The target is a putative pterin-4-alpha-carbinolamine dehydratase from Cystobacterineae.

Target sequence: MAYDRTLLTPQELQSFLAAHPQWRHEGEMLRRTYEAPSFLAGIEFVRRLAQVAEAHDHHPDIDIRWRKVSLALSTHDAGGITFRDPKLAAEADRLFAEVGSSEGPKGA

Starting nanobody, numbered sequentially like the target: QVKLEESGGGLVQAGGSLRLSCAASERRLIYFNKAWFRQAPGAEREFVAVISADDGSTYYADSVKGRFTISRDNAKVTVYLQMNNLKREDTAVYFCAVTLLLDGYRRPEYYAYWGQGTQVTVSS

The predicted pose of the binder on its target:
């Protein structure tokens, strides 16, 4: 669809970032690092995220270092950030909250 | 340039009905969730209703549940608010607004674009 390739405007991107302060816009990507309560919780987070990514045919860059999971999102064939990227970011946040809810990240 | 244009406001007696419309200027806005907010004189802008772009799910403020219905027409890139059994407390300027995500749908600061508003006045 033509809309799948349309980049977000600066206003749309800024609205997302203001509402989601743990996400950053760096290098034409949306980035966030999660710290899971255990290595296995981080792996379970990634497993659930992978299922969502496959279902929507939109995949993040994923880096795992122990309990730290770093995501980088963009729409590569559009050359930047589209509406698909914030949507996947929100799903990732929701899935992470599920795997870390009992011992989740302490404070901010 | 994104533009949201509300219409359908006016003066109506208590117990009456109105239907608001909001047309978006660009087709890509079918991917945005669409909401109605309202602002009474001397009050803060408050959430009324939202419809999900993804699956058409709807969410309402408690004060309007059962009386108001939000709906959409993606072909026209338009969102509607059917307001039934109107009360004096529904008197306000009604704004349409759009946002990419629903995780803060009650919060005005989460909305990227806003219309200019349409006045609804409910008389006794």
């Amino acid at each position: 669809m033509a809309y799948d390739r349309t980049l977000l405007t600066p206003q749309e991107l800024q609205s997302f970032l203001a509402a989601h302060p743990q996400w950053r816009h760096e290098g034409e990507m949306l980035r966030r690092t999660y710290e899971a309560p255990s290595f296995l919780a981080g792996i379970e987070f990634v497993r659930r995220l992978a299922q969502v990514a496959e279902a929507h045919d939109h995949h993040p860059d994923i880096d795992i270092r122990w309990r730290k999971v770093s995501l980088a999102l963009s729409t590569h064939d559009a050359g930047g950030i589209t509406f698909r990227d914030p949507k996947l970011a929100a799903e990732a946040d929701r899935l992470f909250a599920e795997v870390g809810s009992s011992e989740g990240p302490k404070g901010a | 340039q994104v533009k949201l244009e509300e219409s359908g406001g006016g003066l109506v007696q208590a117990g009456g009905s109105l239907r608001l419309s909001c047309a978006a200027s660009e087709r890509r806005l079918i991917y945005f969730n669409k909401a109605w907010f309202r602002q009474a004189p001397g009050a803060e802008r408050e959430f009324v209703a939202v419809i999900s772009a993804d699956d058409g799910s709807t969410y309402y403020a408690d004060s309007v549940k059962g009386r108001f219905t939000i709906s959409r027409d993606n072909a026209k890139v338009t969102v509607y608010l059917q307001m039934n059994n109107l009360k004096r407390e529904d008197t306000a300027v009604y704004f349409c607004a759009v946002t990419l995500l629903l995780d803060g749908y009650r919060r005005p600061e989460y909305y990227a674009y806003w219309g200019q508003g349409t006045q609804v006045t409910v008389s006794s």

All structures and binding outcomes here were predicted by computation, not measured.

## Design 1: D54K and L100T

Mutating the starting nanobody with D54K in CDR2 and L100T in CDR3 gave a large predicted loss. D54 had formed a salt bridge with the target's K87, and L100 had rested against the target's L8 and F83. The mutant could not be placed reliably. Like charges near K87 and a smaller, polar residue on a hydrophobic patch were both plausible causes. The starting design remained the reference.

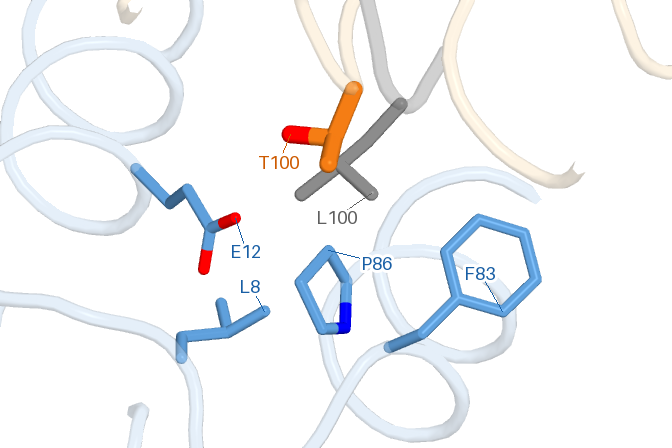
L100T near the target's L8, E12, F83 and P86, with the old side chain gray, the new one orange and target residues blue. Only one of the repeated predictions is pictured each time, with dashes for its possible hydrogen bonds; the text goes by what most predictions agree on, which may be fewer bonds.

## Design 2: R28H and P108E

R28H in CDR1 with P108E in CDR3 outperformed the reference in silico. R28 had packed against the target's Y3 and paired with its E12. Histidine replaced that salt bridge with a hydrogen bond and lay against the target's T6 instead. Position 108 made no lasting contact as either residue. The compact ring may have fitted better, although an indirect effect of E108 was also possible. This design became the reference.

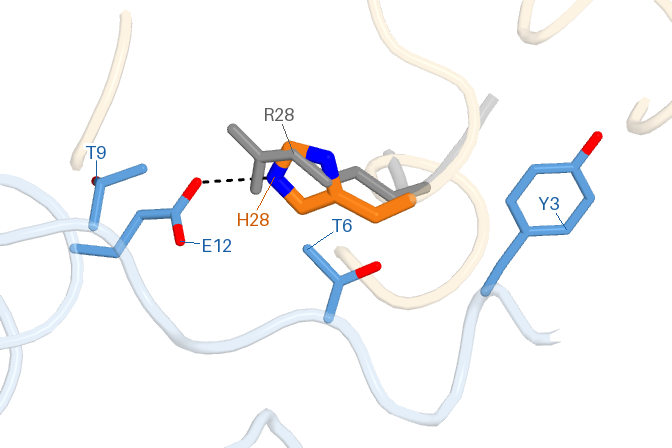
R28H among the target's Y3, T6, T9 and E12.

## Design 3: D54N and D103A

D54N with D103A in CDR3 ranked far worse and was dropped. Neutral N54 gave up the salt bridge to the target's K87, and A103 lost the hydrogen bond to the target's H20. The nanobody's R27 and Y31 also left the target's Y3. New contacts from its Y31 backbone to K87 and its L101 to H20 apparently did not compensate. The cost could not be divided between the two lost acids.

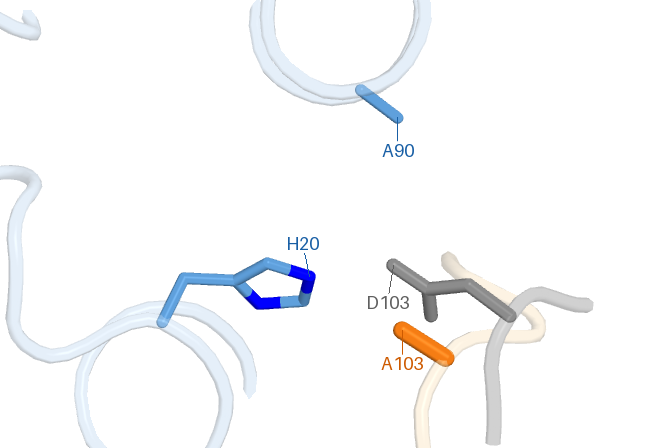
D103A beside the target's H20 and A90.

## Design 4: A112Y and Y113L

The CDR3 pair A112Y and Y113L was predicted to be very harmful. Y112 kept alanine's backbone hydrogen bond to the target's Q11, spread across Q11, E12 and S15, and hydrogen-bonded to E12. L113, however, lost tyrosine's hydrogen bonds to the target's T9 and E12 and its packing on Q11 and E12. The nanobody's L101 and Y110 each lost a contact too, suggesting a disturbed loop. Neither mutation was kept.

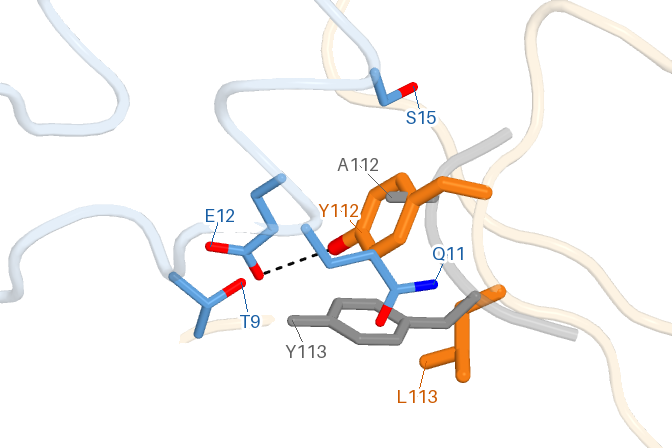
A112Y and Y113L with the target's T9, Q11, E12 and S15.

## Design 5: Y31H

Y31H, alone in CDR1, brought a predicted gain. In the reference, tyrosine lay against the target's Y3, D4 and F83 and hydrogen-bonded to the D4 backbone. Histidine gave up Y3, kept the other packing, hydrogen-bonded to D4 and added a backbone bond to the target's K87. The nanobody's L101 and D103 settled against the target's H20, while its R27 and Y110 lost contacts. The smaller polar ring probably suited a site that was partly acidic and partly aromatic. H31 joined the reference.

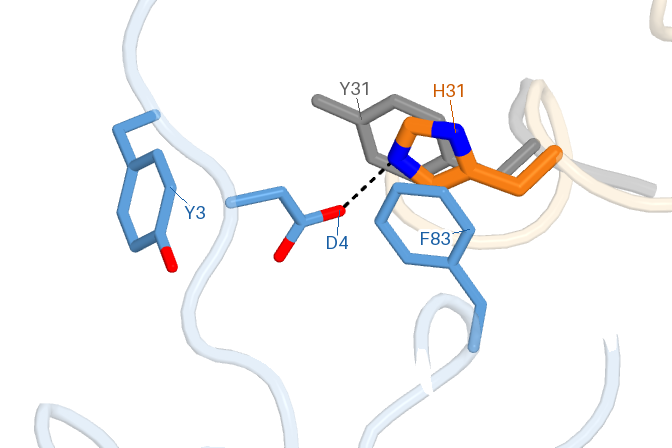
Y31H near the target's Y3, D4 and F83.

## Design 6: L100I and Y113P

Combining L100I with Y113P left the ranking about level, and the reference stood. I100 exchanged the target's L8 for F16 while keeping F83, P86 and K87. P113 touched only the target's E12, without tyrosine's hydrogen bonds. The nanobody's H31 and A112 lost their backbone bonds, while its H28, F32 and A112 found new packing. Added packing may have offset the missing bonds, so neither mutation was shown to be neutral alone.

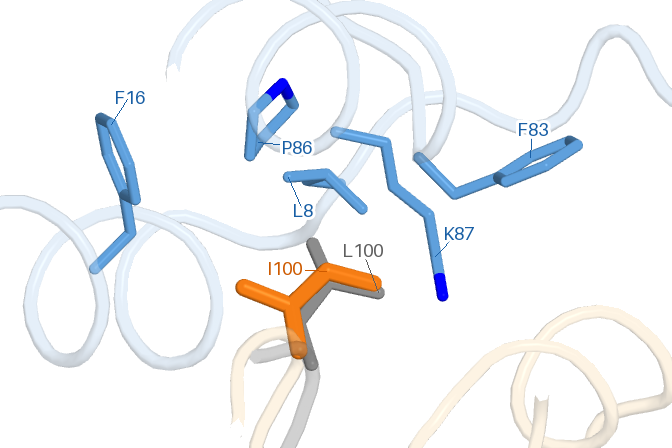
L100I among the target's L8, F16, F83, P86 and K87.

## Design 7: L101I and A112V

L101I and A112V, both in CDR3, ranked better. Isoleucine occupied the same largely nonpolar site as leucine, formed by the target's F16, H20, P86, K87 and A90. Valine kept the backbone bond to the target's Q11 and extended alanine's packing from E12 to Q11 and S15, while the nanobody's D103 stopped packing on H20. Fuller coverage of the target helix was a plausible benefit, but a better fit at 101 could also have contributed. Both mutations entered the reference.

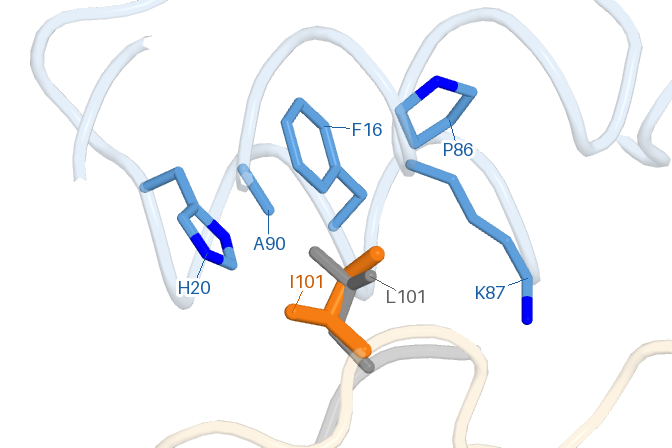
L101I with the target's F16, H20, P86, K87 and A90.

## Design 8: H31M and I101F

A large predicted loss followed H31M and I101F, and both were discarded. M31 packed on the target's Y3 and F83 but lacked the hydrogen bonds to D4 and K87. F101 kept the target's F16 and H20 and reached A19, leaving P86, K87 and A90. The nanobody's L100 also left P86 and K87, while CDR1 gathered around Y3. The phenyl ring may have been too bulky, although the lost bonds at 31 offered another explanation.

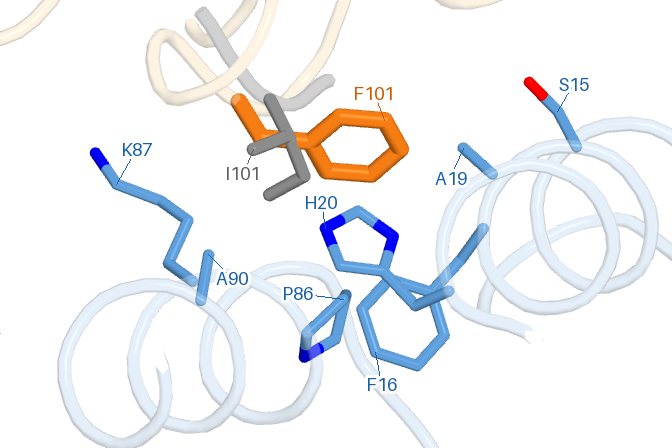
I101F with the target's S15, F16, A19, H20, P86, K87 and A90.

## Design 9: I101N

I101N underperformed in silico, leaving the reference unchanged. Asparagine hydrogen-bonded to the target's H20 and S15 backbone and touched A19, but abandoned isoleucine's contacts with F16, P86, K87 and A90. The pose shifted: the nanobody's L100 lost the target's F83 and K87, and its D54 approached the like-charged target residue E91. This single mutation suggested that nonpolar packing at 101 seated the loop in a way that new hydrogen bonds could not.

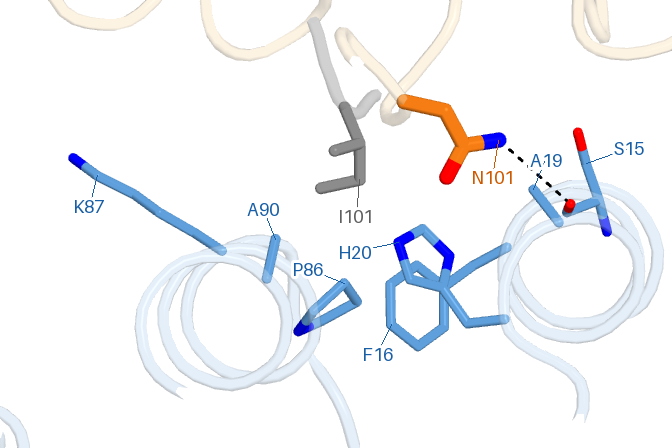
I101N with the target's S15, F16, A19, H20, P86, K87 and A90.

## Design 10: Y113F

Y113F was predicted to be harmful and was not kept. The ring still lay against the target's Q11 and E12, but without the hydroxyl, the hydrogen bonds to T9 and E12 disappeared. Those bonds probably mattered in this setting. They were not an absolute requirement, since proline had lacked them in design 6, where L100I and rearranged packing accompanied it.

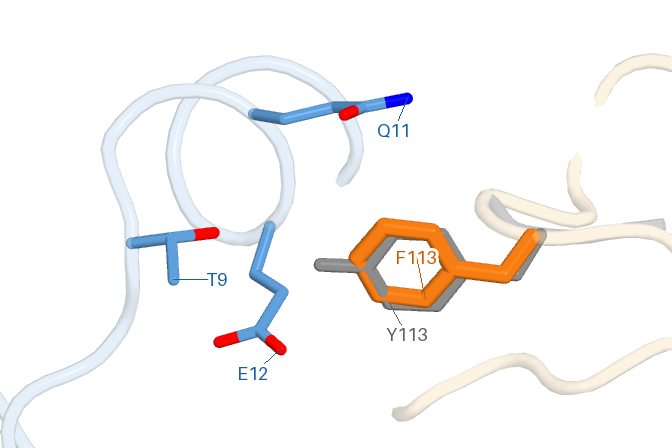
Y113F beside the target's T9, Q11 and E12.

## Design 11: H28L and H31F

Replacing both CDR1 histidines, through H28L and H31F, ranked far worse, and the histidines stayed. H28 had touched the target's T6 and hydrogen-bonded to E12, while H31 had bonded to the target's D4 and K87. Neither new side chain could donate a hydrogen bond to an acid, which may explain the loss. No dependable pose emerged to show what either did.

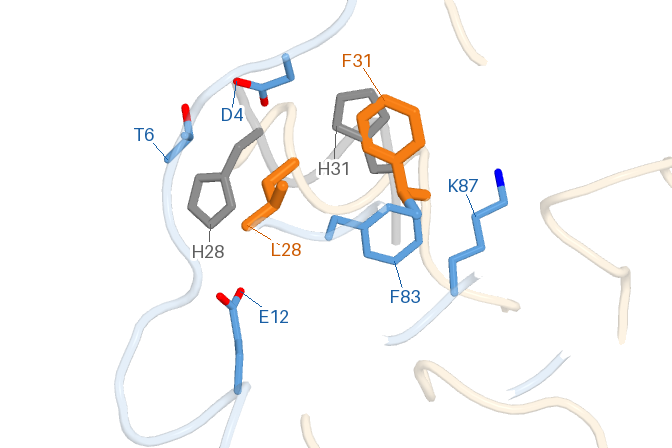
H28L and H31F with the target's D4, T6, E12, F83 and K87.

## Design 12: H31K and F32Y

H31K with F32Y in CDR1 underperformed by a wide margin in silico and was rejected. Despite its positive charge, K31 did not pair with the target's D4. It kept only histidine's packing on F83, and the nanobody's L100 lost the target's K87. Y32 retained phenylalanine's packing on the target's E12 and added a hydrogen bond to it. Histidine's shape may have mattered more than charge, though F32Y could have shared the blame.

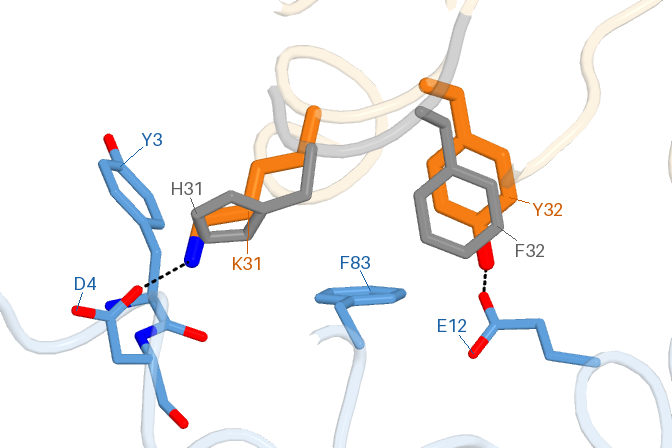
H31K and F32Y near the target's Y3, D4, E12 and F83.

## Design 13: Y110F and Y113K

The CDR3 mutations Y110F and Y113K produced a predicted loss, so the reference held. F110 rested on the target's A19 as tyrosine had. K113 formed a salt bridge with the target's E12 but lost T9 and Q11, and the nanobody's E26 came close to the like-charged E12. That repulsion and the narrower contact at 113 may have outweighed the new charge pair.

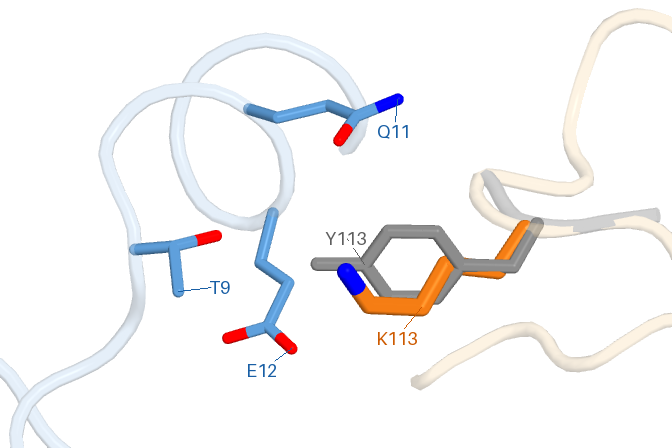
Y113K beside the target's T9, Q11 and E12.

## Design 14: Y113W

Y113W was predicted to be harmless, though no improvement, and tyrosine was retained. Tryptophan lost the bond to the target's T9 but kept the packing on Q11 and E12 and a hydrogen bond to E12. Set beside phenylalanine, this suggested that an aromatic residue here did better when it could donate a bond to E12.

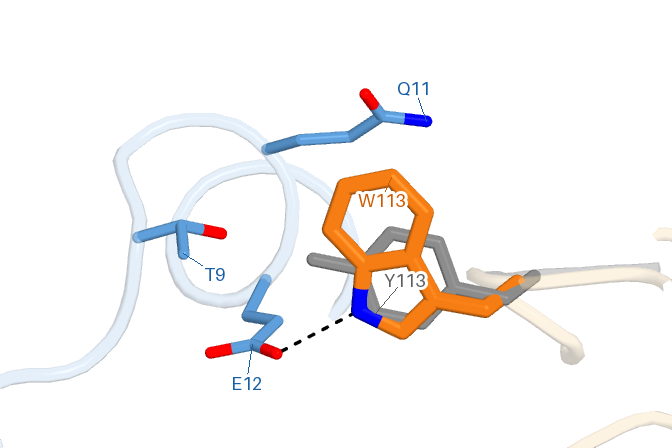
Y113W beside the target's T9, Q11 and E12.

## Design 15: D103L and Y110S

D103L with Y110S ranked about the same and was not adopted. L103 only grazed the target's H20, to which aspartate had hydrogen-bonded, and S110 lost tyrosine's contact with the target's A19. The nanobody's D54 gained packing on the target's K87, and its L100 a backbone bond to it. Either the lost contacts were minor or these gains balanced them. This made D54N the likelier, though unproven, source of the loss in design 3.

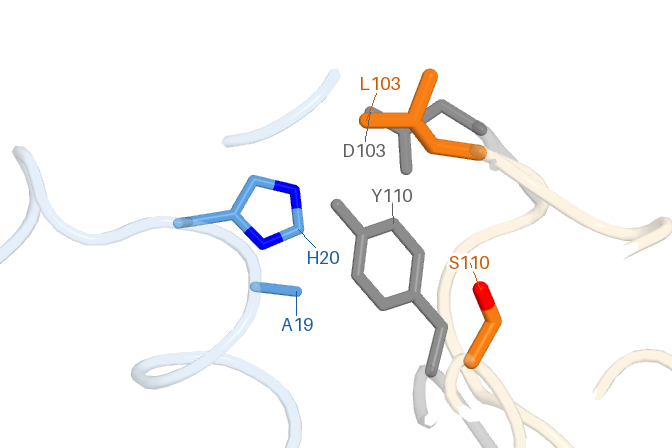
D103L and Y110S near the target's A19 and H20.

## Design 16: A53S and Y110R

A53S in CDR2 with Y110R was predicted to be helpful. Alanine had only brushed the target's K87, whereas serine hydrogen-bonded to it, next to the salt bridge from the nanobody's D54. R110 lay against the target's A19 as tyrosine had. The added bond was the most visible explanation, but arginine's share was not isolated. This design became the reference.

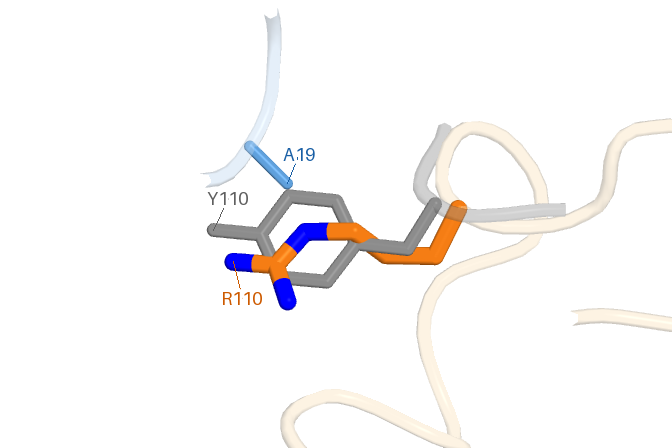
Y110R beside the target's A19.

## Design 17: L29H and H31L

L29H with H31L in CDR1 led to a large predicted loss, and neither was carried forward. H29 lost leucine's marginal contact with the target's E12. L31 packed on the target's Y3 and F83 without histidine's bonds to D4 and K87, much as methionine had. The nanobody's H28 also let go of the target's T6 and E12, and its L100 left P86. Either mutation could have unseated CDR1.

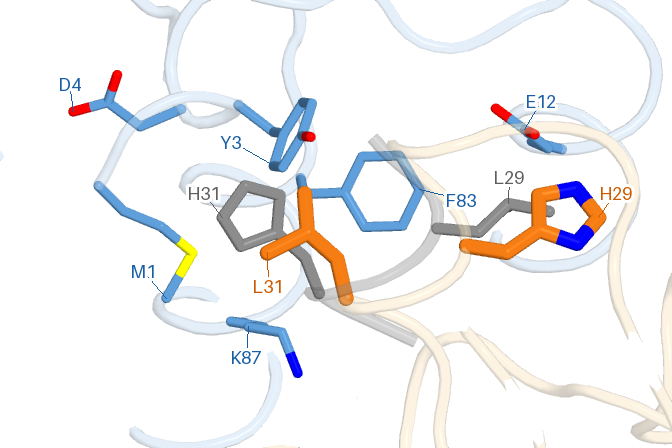
L29H and H31L with the target's M1, Y3, D4, E12, F83 and K87.

## Design 18: D54Y and L100A

D54Y with L100A ranked far worse, and the reference was kept. Tyrosine removed the charge that had paired with the target's K87, and alanine removed most of the side chain that had covered the target's L8, F83, P86 and K87. As in design 1, changing both positions left no trustworthy pose, so their separate costs stayed unknown.

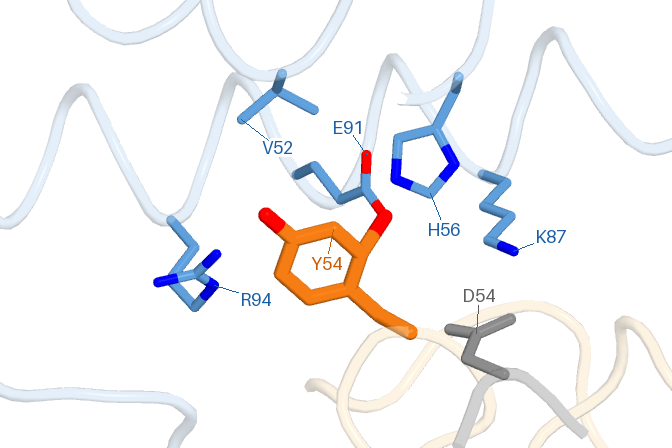
D54Y with the target's V52, H56, K87, E91 and R94.

## What the predictions favored

Design 16 was the best overall, ranking far better than the start with a confidently predicted interface. It carried R28H, Y31H, A53S, L101I, P108E, Y110R and A112V.

Final sequence: QVKLEESGGGLVQAGGSLRLSCAASERHLIHFNKAWFRQAPGAEREFVAVISSDDGSTYYADSVKGRFTISRDNAKVTVYLQMNNLKREDTAVYFCAVTLILDGYRREERYVYWGQGTQVTVSS

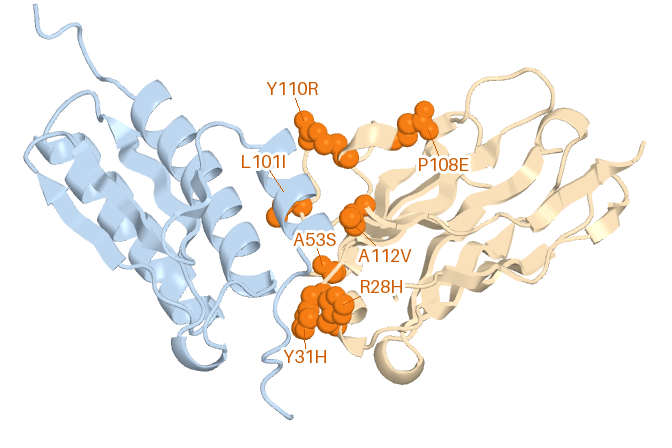
The whole final complex, with the target pale blue, the nanobody pale orange and side chains that differ from the start as orange spheres.

The predictions favored aliphatic side chains at nanobody positions 100 and 101: leucine over the target's L8, F83, P86 and K87, and isoleucine between its F16, H20 and A90. Around this core they favored polar partners for the target's charges, with H28 at E12, H31 at D4, and S53 and D54 at K87. Of the retained mutations, only Y31H was tested alone.

Along the target's Q11 to S15 stretch, the preferred arrangement had nanobody F32 against E12, a compact valine at 112, and tyrosine or tryptophan at 113 donating a hydrogen bond to E12. Positions 103 and 110 appeared more tolerant.

The clearest mutations to avoid were asparagine at 101 and phenylalanine at 113, each predicted to be harmful alone. Paired mutations also argued against replacing H31, removing the acid at 54, shrinking L100 or placing a bulky ring at 101. Added hydrogen bonds and salt bridges tended not to help when they came at the expense of the contacts that seated the loops.